# Mutations in a minibinder against a bacterial MarR family transcriptional regulator

The target is a bacterial MarR family transcriptional regulator.

Target sequence: MTKITKKEISETLVQNEKKWTKELMAAGWTVIPSIILEKQSALGLTPTDVNVLLQLAKHWWYQDQPPRPSKKAIADCMGVSPSTVQRSIARLAEASFIIRKERFNSAGGQTANSYHFDGLIEAAKPFAVEHVEEMEEHKKRVAETRRRKRPAKKK

Starting binder sequence: QSPLERAMEQLQGRYGPFERDMAEQREEAAGQSGEAVAEADEYAAGNRAHFAEDFRILGELIEEEREERARQ

Nothing here was measured: the structures and the effects of the mutations are all computed predictions.

## 1. Positions 10, 21, 51 and 68

The first mutant changes binder Gln10 to Met and Asp21 to Ser in helix 1, and Phe51 to Trp and Glu68 to Asp in helix 2. On the target, Gln10 hydrogen-bonds to Glu17 and touches Met25, Asp21 hydrogen-bonds to His59, Phe51 rests against Trp61 and Tyr62, and Glu68 grazes Lys6. The calculation disfavors the combination. It cannot place this mutant reliably, so no contact or single mutation can be blamed.

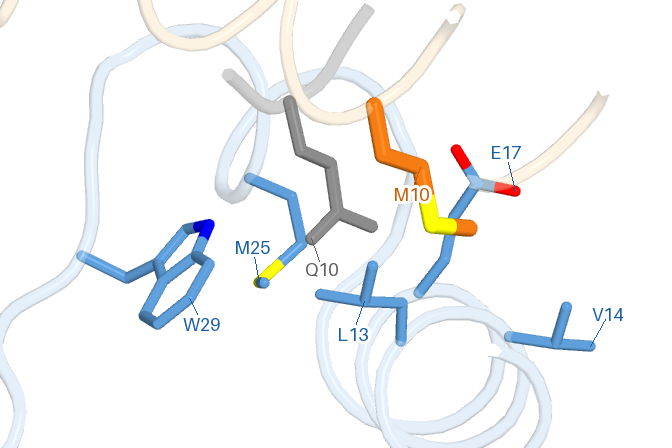
Binder Gln10 to Met near target Leu13, Glu17, Met25 and Trp29, with the old side chain gray, the new one orange and target residues blue. Only one of the repeated predictions is pictured each time, with dashes for its possible hydrogen bonds; the text follows the consensus of the predictions, so the two can differ.

## 2. Positions 6 and 35

Binder Arg6 changes to Thr in helix 1, and Glu35 to Asp in the loop between the helices. Arg6 forms a salt bridge with target Glu17 but lies near the positive Lys22, while Glu35 contacts target Asn105, Ser106 and Ala107. Predicted affinity rises sharply, and this becomes the best design so far. Thr6 sits against target Val14, and Asp35 keeps a hydrogen bond to Ser106. Relief of charge repulsion may help, though either mutation could be responsible.

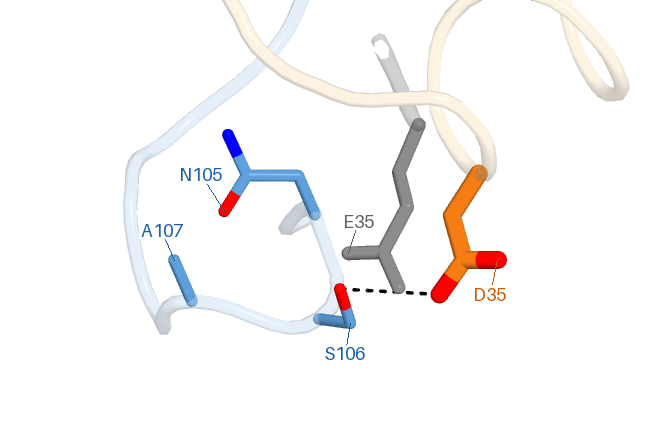
Binder Glu35 to Asp beside target Asn105, Ser106 and Ala107.

## 3. Positions 1 and 3

At the binder's N-terminus, Gln1 changes to Asp and Pro3 to Tyr. Gln1 brushes target Lys22, and Pro3, in helix 1, nestles against target Ser10, Glu11 and Val14. Predicted affinity falls. Asp1 finds no lasting partner, Tyr3 only skims the surface, and binder residues 4, 6 and 7 lose contacts. The larger ring may keep this end of the helix from seating.

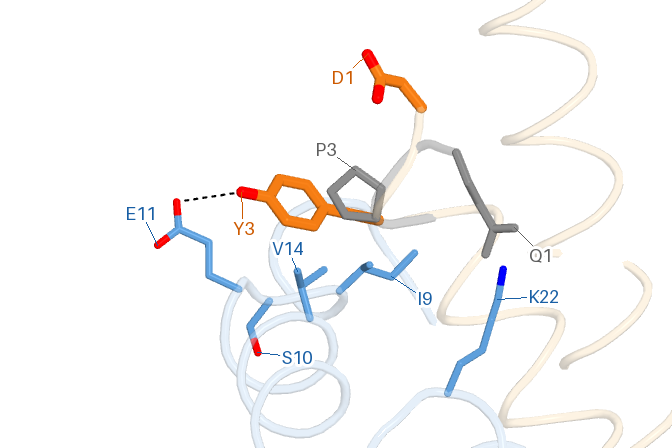
Binder Pro3 to Tyr and Gln1 to Asp, with target Ser10, Glu11, Val14 and Lys22.

## 4. Positions 39 and 51

In binder helix 2, Glu39 changes to Met and Phe51 to Leu. Glu39 pairs with target Arg103, and Phe51 lies against target Trp61 and Tyr62. This mutant is disfavored by the calculation. Met39 touches Arg103 and Thr111 but cannot form a salt bridge, and Leu51 hardly reaches Tyr62. Losing either the charge pair or the aromatic packing could explain the result.

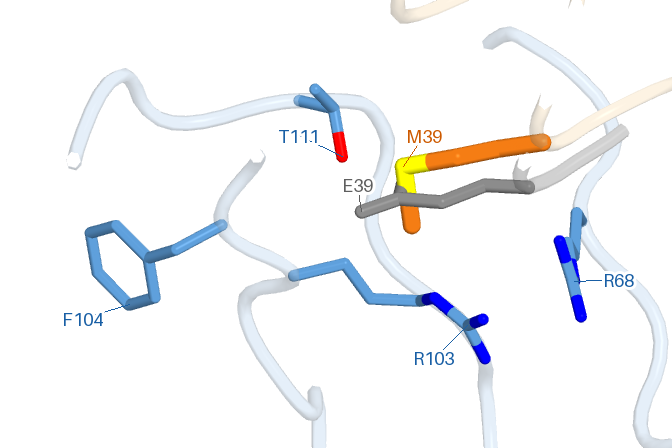
Binder Glu39 to Met near target Arg103 and Thr111.

## 5. Positions 6 and 34

Binder Thr6, which touches target Val14 from helix 1, changes back to Arg, and Gly34, a loop residue with no regular partner, changes to Pro. The result is a fall in predicted affinity. Arg6 regains its salt bridge with target Glu17 but again approaches Lys22, which loses its bridge to binder Glu9. This fits a preference for Thr, although Pro34, still out of contact, might strain the loop.

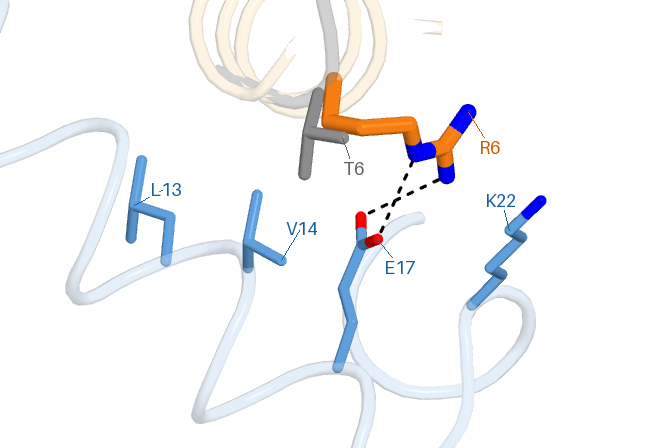
Binder Thr6 to Arg among target Val14, Glu17 and Lys22.

## 6. Position 58

Binder Leu58, which leans on target Lys6 from helix 2, changes to Asp. Predicted affinity is essentially unchanged, and Leu58 stays. Asp58 forms a salt bridge with Lys6 while binder Asp54 loses its own, so the mutation seems merely to exchange one partner for another.

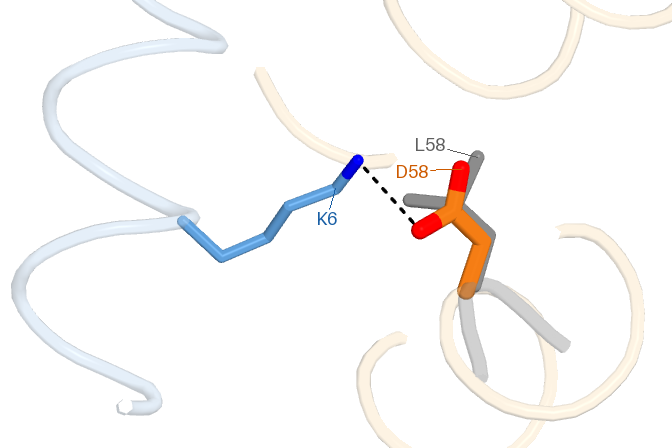
Binder Leu58 to Asp beside target Lys6.

## 7. Position 50

Binder His50 changes to Phe in helix 2, where it touches target Tyr62 and hydrogen-bonds to target Asp64. The calculation disfavors the swap. Phe50 touches both residues and also Gln65, but its ring cannot hydrogen-bond to the carboxylate, which probably outweighs the added packing.

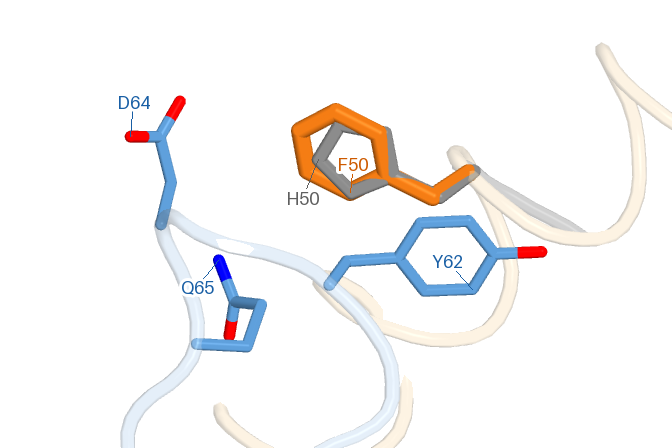
Binder His50 to Phe with target Tyr62, Asp64 and Gln65.

## 8. Positions 21, 25, 33 and 46

This mutant changes binder Asp21 to Ser and Gln25 to Met in helix 1, Ser33 to Pro in the loop, and Gly46 to Ala in helix 2. On the target, Asp21 hydrogen-bonds to His59 and touches Trp61, Ser33 touches Asn105, and Gln25 and Gly46 graze Arg68 and Gln65, respectively. Predicted affinity rises, and all four are carried forward.

Ser21 stays against target Trp61, Met25 settles on Arg68, Ala46 reaches Gln65, and the Pro33 backbone hydrogen-bonds to Asn105. Closer packing, a stiffer loop and a steadier helix are all plausible contributors, but none is isolated.

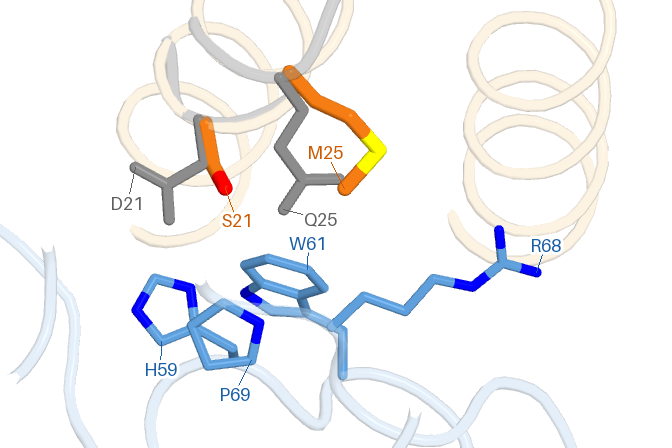
Binder Asp21 to Ser and Gln25 to Met, with target His59, Trp61 and Arg68.

## 9. Position 10

Binder Gln10, in helix 1, changes to Lys. In the best design so far, it hydrogen-bonds to target Trp29 and the Leu13 backbone, and touches target Leu13 and Met25. Predicted affinity falls steeply. Lys10 retains only contact with Leu13, and the binder moves, losing its hold on target Val14. A positive charge probably suits this largely nonpolar site poorly.

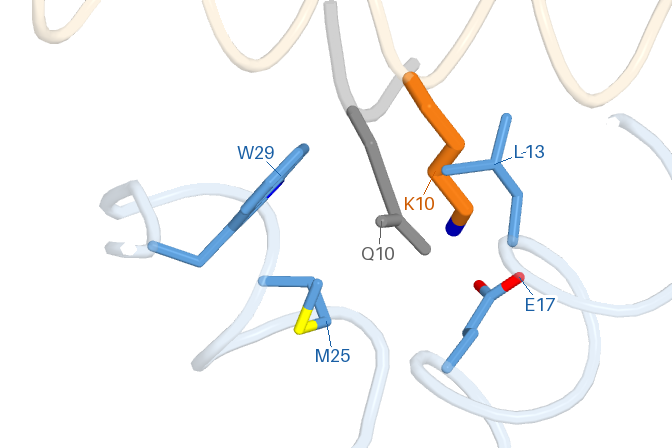
Binder Gln10 to Lys near target Leu13, Met25 and Trp29.

## 10. Position 10

The same binder Gln10, with its hydrogen bonds to target Leu13 and Trp29, now changes to Tyr. The mutant is disfavored by the calculation. Tyr10 lies against both residues without hydrogen-bonding to either, and the binder again slides off target Val14. Aromatic bulk apparently cannot replace the amide's bonds.

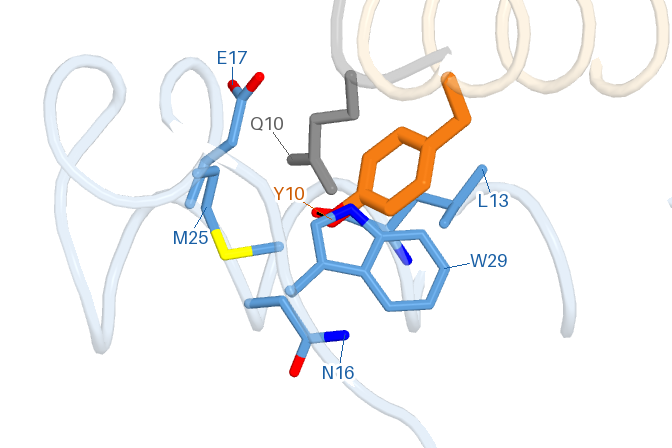
Binder Gln10 to Tyr near target Leu13, Met25 and Trp29.

## 11. Positions 54 and 58

In binder helix 2, Asp54 changes to Trp and Leu58 to Glu. Asp54 forms a salt bridge with target Lys6 and a hydrogen bond with Tyr62, while Leu58 touches Lys6. Together the mutations lower predicted affinity. Glu58 takes over the salt bridge, but Trp54 merely rests on Tyr62. Since an acid at position 58 was tolerated alone, the loss of Asp54 is the likelier cause.

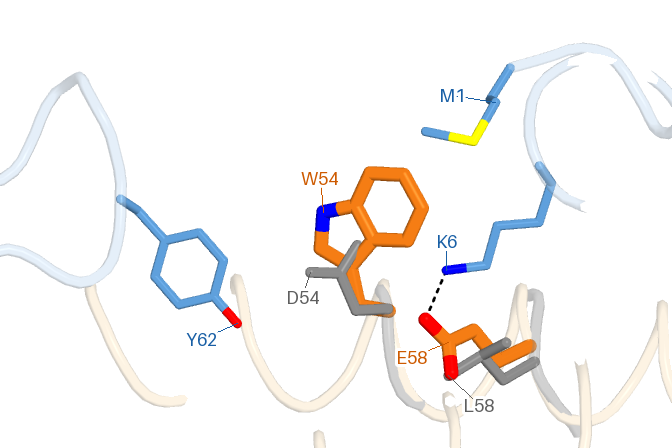
Binder Asp54 to Trp and Leu58 to Glu, with target Lys6 and Tyr62.

## 12. Position 61

Binder Leu61, lying against target Lys3 and Lys7 from helix 2, changes to Phe. The calculation favors the original. Phe61 contacts Lys3 and Lys6 instead, and binder Asp54 loses its salt bridge with Lys6. The ring may draw that lysine away from its partner.

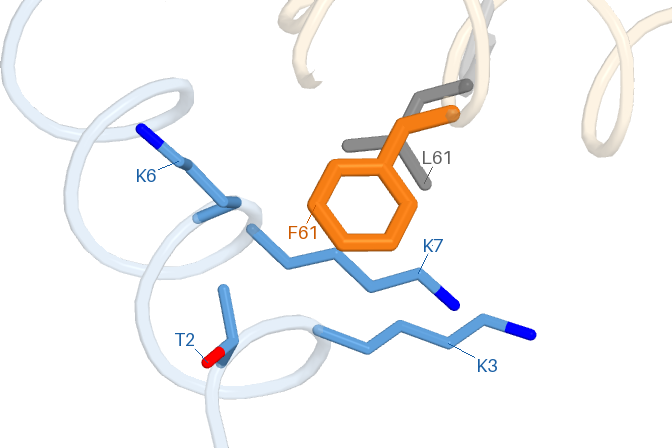
Binder Leu61 to Phe among target Lys3, Lys6 and Lys7.

## 13. Positions 17 and 43

Binder Pro17 changes to Gly in helix 1, and Tyr43 to Gln in helix 2. Pro17 grazes target Ala27, while Tyr43 lies against target Gln65 and Arg68 and hydrogen-bonds to the Pro66 backbone. Predicted affinity drops. Gln43 keeps that bond and adds one to Arg68 but leaves Gln65, and Gly17 only brushes target Trp61. The missing ring or a more flexible helix could be responsible.

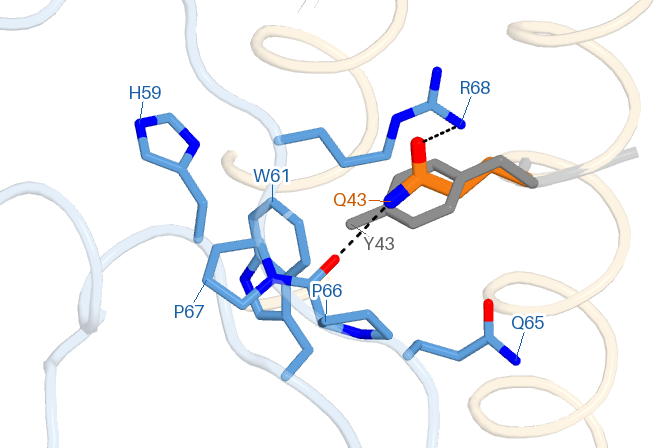
Binder Tyr43 to Gln with target Gln65, Pro66 and Arg68.

## 14. Position 17

Binder Pro17, in only faint contact with target Ala27 from helix 1, changes to Asn. The mutation is favored by the calculation and joins the best design so far. Asn17 hydrogen-bonds to the Ala27 backbone, which proline could not do. That bond probably explains the gain, perhaps helped by removing a proline from within a helix.

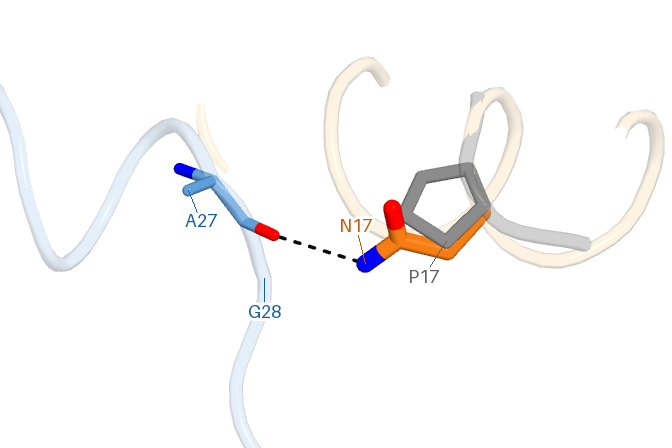
Binder Pro17 to Asn beside target Ala27 and Gly28.

## 15. Position 10

In helix 1, binder Gln10 changes to Glu. The glutamine touches target Met25 and hydrogen-bonds to Trp29 and the Leu13 backbone. Predicted affinity falls. Glu10 keeps the bond to Trp29 but loses the one to Leu13. An amide can both donate and accept hydrogen bonds, whereas a carboxylate only accepts, and this site appears to use both abilities.

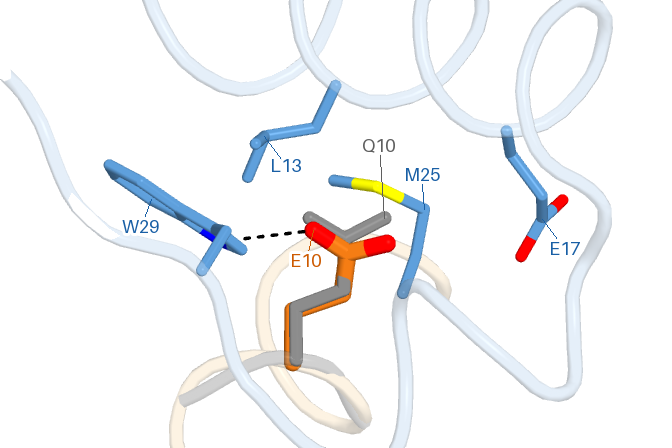
Binder Gln10 to Glu near target Leu13, Met25 and Trp29.

## 16. Positions 25, 54, 61 and 64

Binder Met25 changes to Lys in helix 1, with Asp54 to Pro, Leu61 to Tyr and Glu64 to Asn in helix 2. On the target, Met25 touches Arg68, Asp54 bonds to Lys6 and Tyr62, Leu61 touches Lys3 and Lys7, and Glu64 pairs with Lys3. The calculation strongly disfavors this mutant.

Lys25 hydrogen-bonds to the target's Arg68 backbone and Tyr61 moves to Lys6, but Pro54 scarcely meets Tyr62 and Asn64 has no stable partner. Lost salt bridges and a mid-helix proline are likely costs, though their shares cannot be separated.

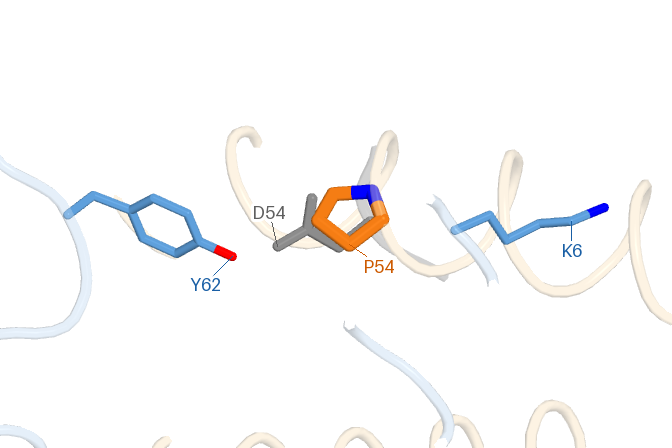
Binder Asp54 to Pro with target Lys6 and Tyr62.

## 17. Positions 4 and 10

In binder helix 1, Leu4 changes to Arg and Gln10 to Met. Leu4 touches target Lys7, and Gln10 hydrogen-bonds to target Leu13 and Trp29. Predicted affinity declines. Arg4 brings a positive charge near Lys7, while Met10 touches target Leu13, Glu17 and Met25 without hydrogen bonds. Either change could be costly.

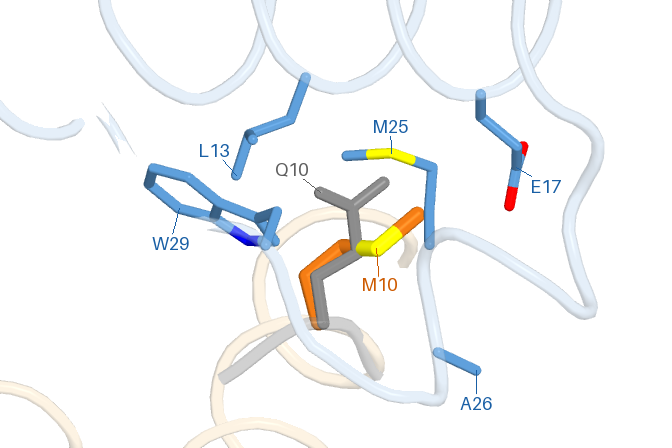
Binder Gln10 to Met near target Leu13, Glu17, Met25 and Trp29.

## 18. Positions 33 and 64

Binder Pro33 changes to Val in the loop, and Glu64 to Asp in helix 2. The Pro33 backbone hydrogen-bonds to target Asn105, and Glu64 forms a salt bridge with target Lys3. A large fall in predicted affinity follows. Binder Asp64 keeps the bridge, while Val33 loses the bond and touches target Ala107. This points tentatively to the loop, although the contacts hardly explain so large an effect.

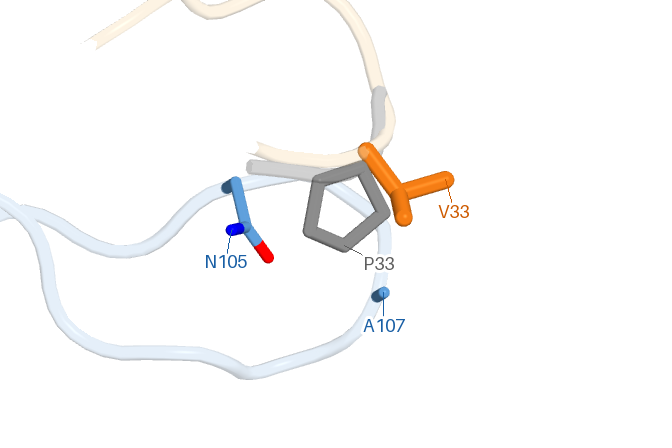
Binder Pro33 to Val beside target Asn105 and Ala107.

## 19. Positions 7 and 43

Binder Ala7 changes to Glu in helix 1, and Tyr43 to Glu in helix 2. Ala7 sits against target Ser10, and Tyr43 contacts target Gln65, Pro66 and Arg68. The pair is heavily disfavored by the calculation. Glu7 forms a salt bridge with target Lys6, and Glu43 does so with Arg68 and Arg103. However, Glu43 leaves Gln65 and Pro66, and binder Met22, His50 and Asp54 lose packing. The new charge pairs seem not to repay the poorer fit.

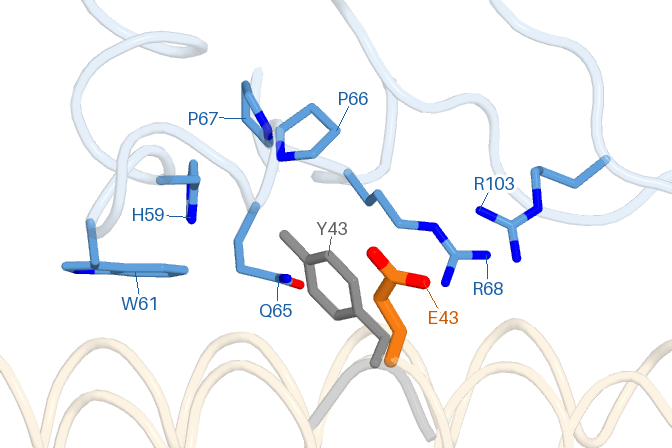
Binder Tyr43 to Glu with target Gln65, Pro66, Arg68 and Arg103.

## What the predictions favor

The best design overall is mutant 14, with a confidently modelled interface and a predicted affinity far above that of the start. It carries Arg6 to Thr, Pro17 to Asn, Asp21 to Ser, Gln25 to Met, Ser33 to Pro, Glu35 to Asp and Gly46 to Ala.

Final binder sequence: QSPLETAMEQLQGRYGNFERSMAEMREEAAGQPGDAVAEADEYAAANRAHFAEDFRILGELIEEEREERARQ

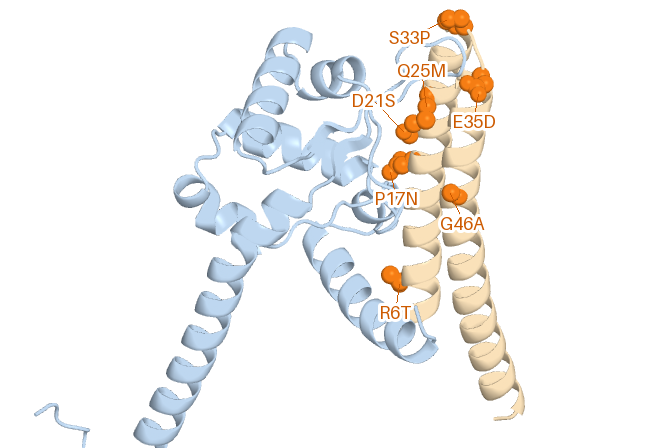
The final complex, with the target pale blue, the binder pale orange and side chains that differ from the start shown as orange spheres.

Single mutations give the clearest guidance. The predictions favor binder Gln10 bonding to target Leu13 and Trp29, Asn17 bonding to the target's Ala27 backbone, His50 bonding to target Asp64, and Leu over Phe at position 61. Position 58 accepts Leu or Asp.

Combined mutations suggest the rest. Compact binder residues at positions 3, 6 and 7 suit target Ser10 and Val14. Aromatic Tyr43 and Phe51 suit the target's stretch from Trp61 to Arg68, where binder Ser21, Met25 and Ala46 also sit. Binder Pro33 and Asp35 hold target Asn105 and Ser106, and the acids at positions 54 and 64 pair with target Lys6 and Lys3.

The predictions argue against positive charges near the target's lysines, large rings in place of compact side chains, and giving up hydrogen bonds or close packing for extra bulk or salt bridges.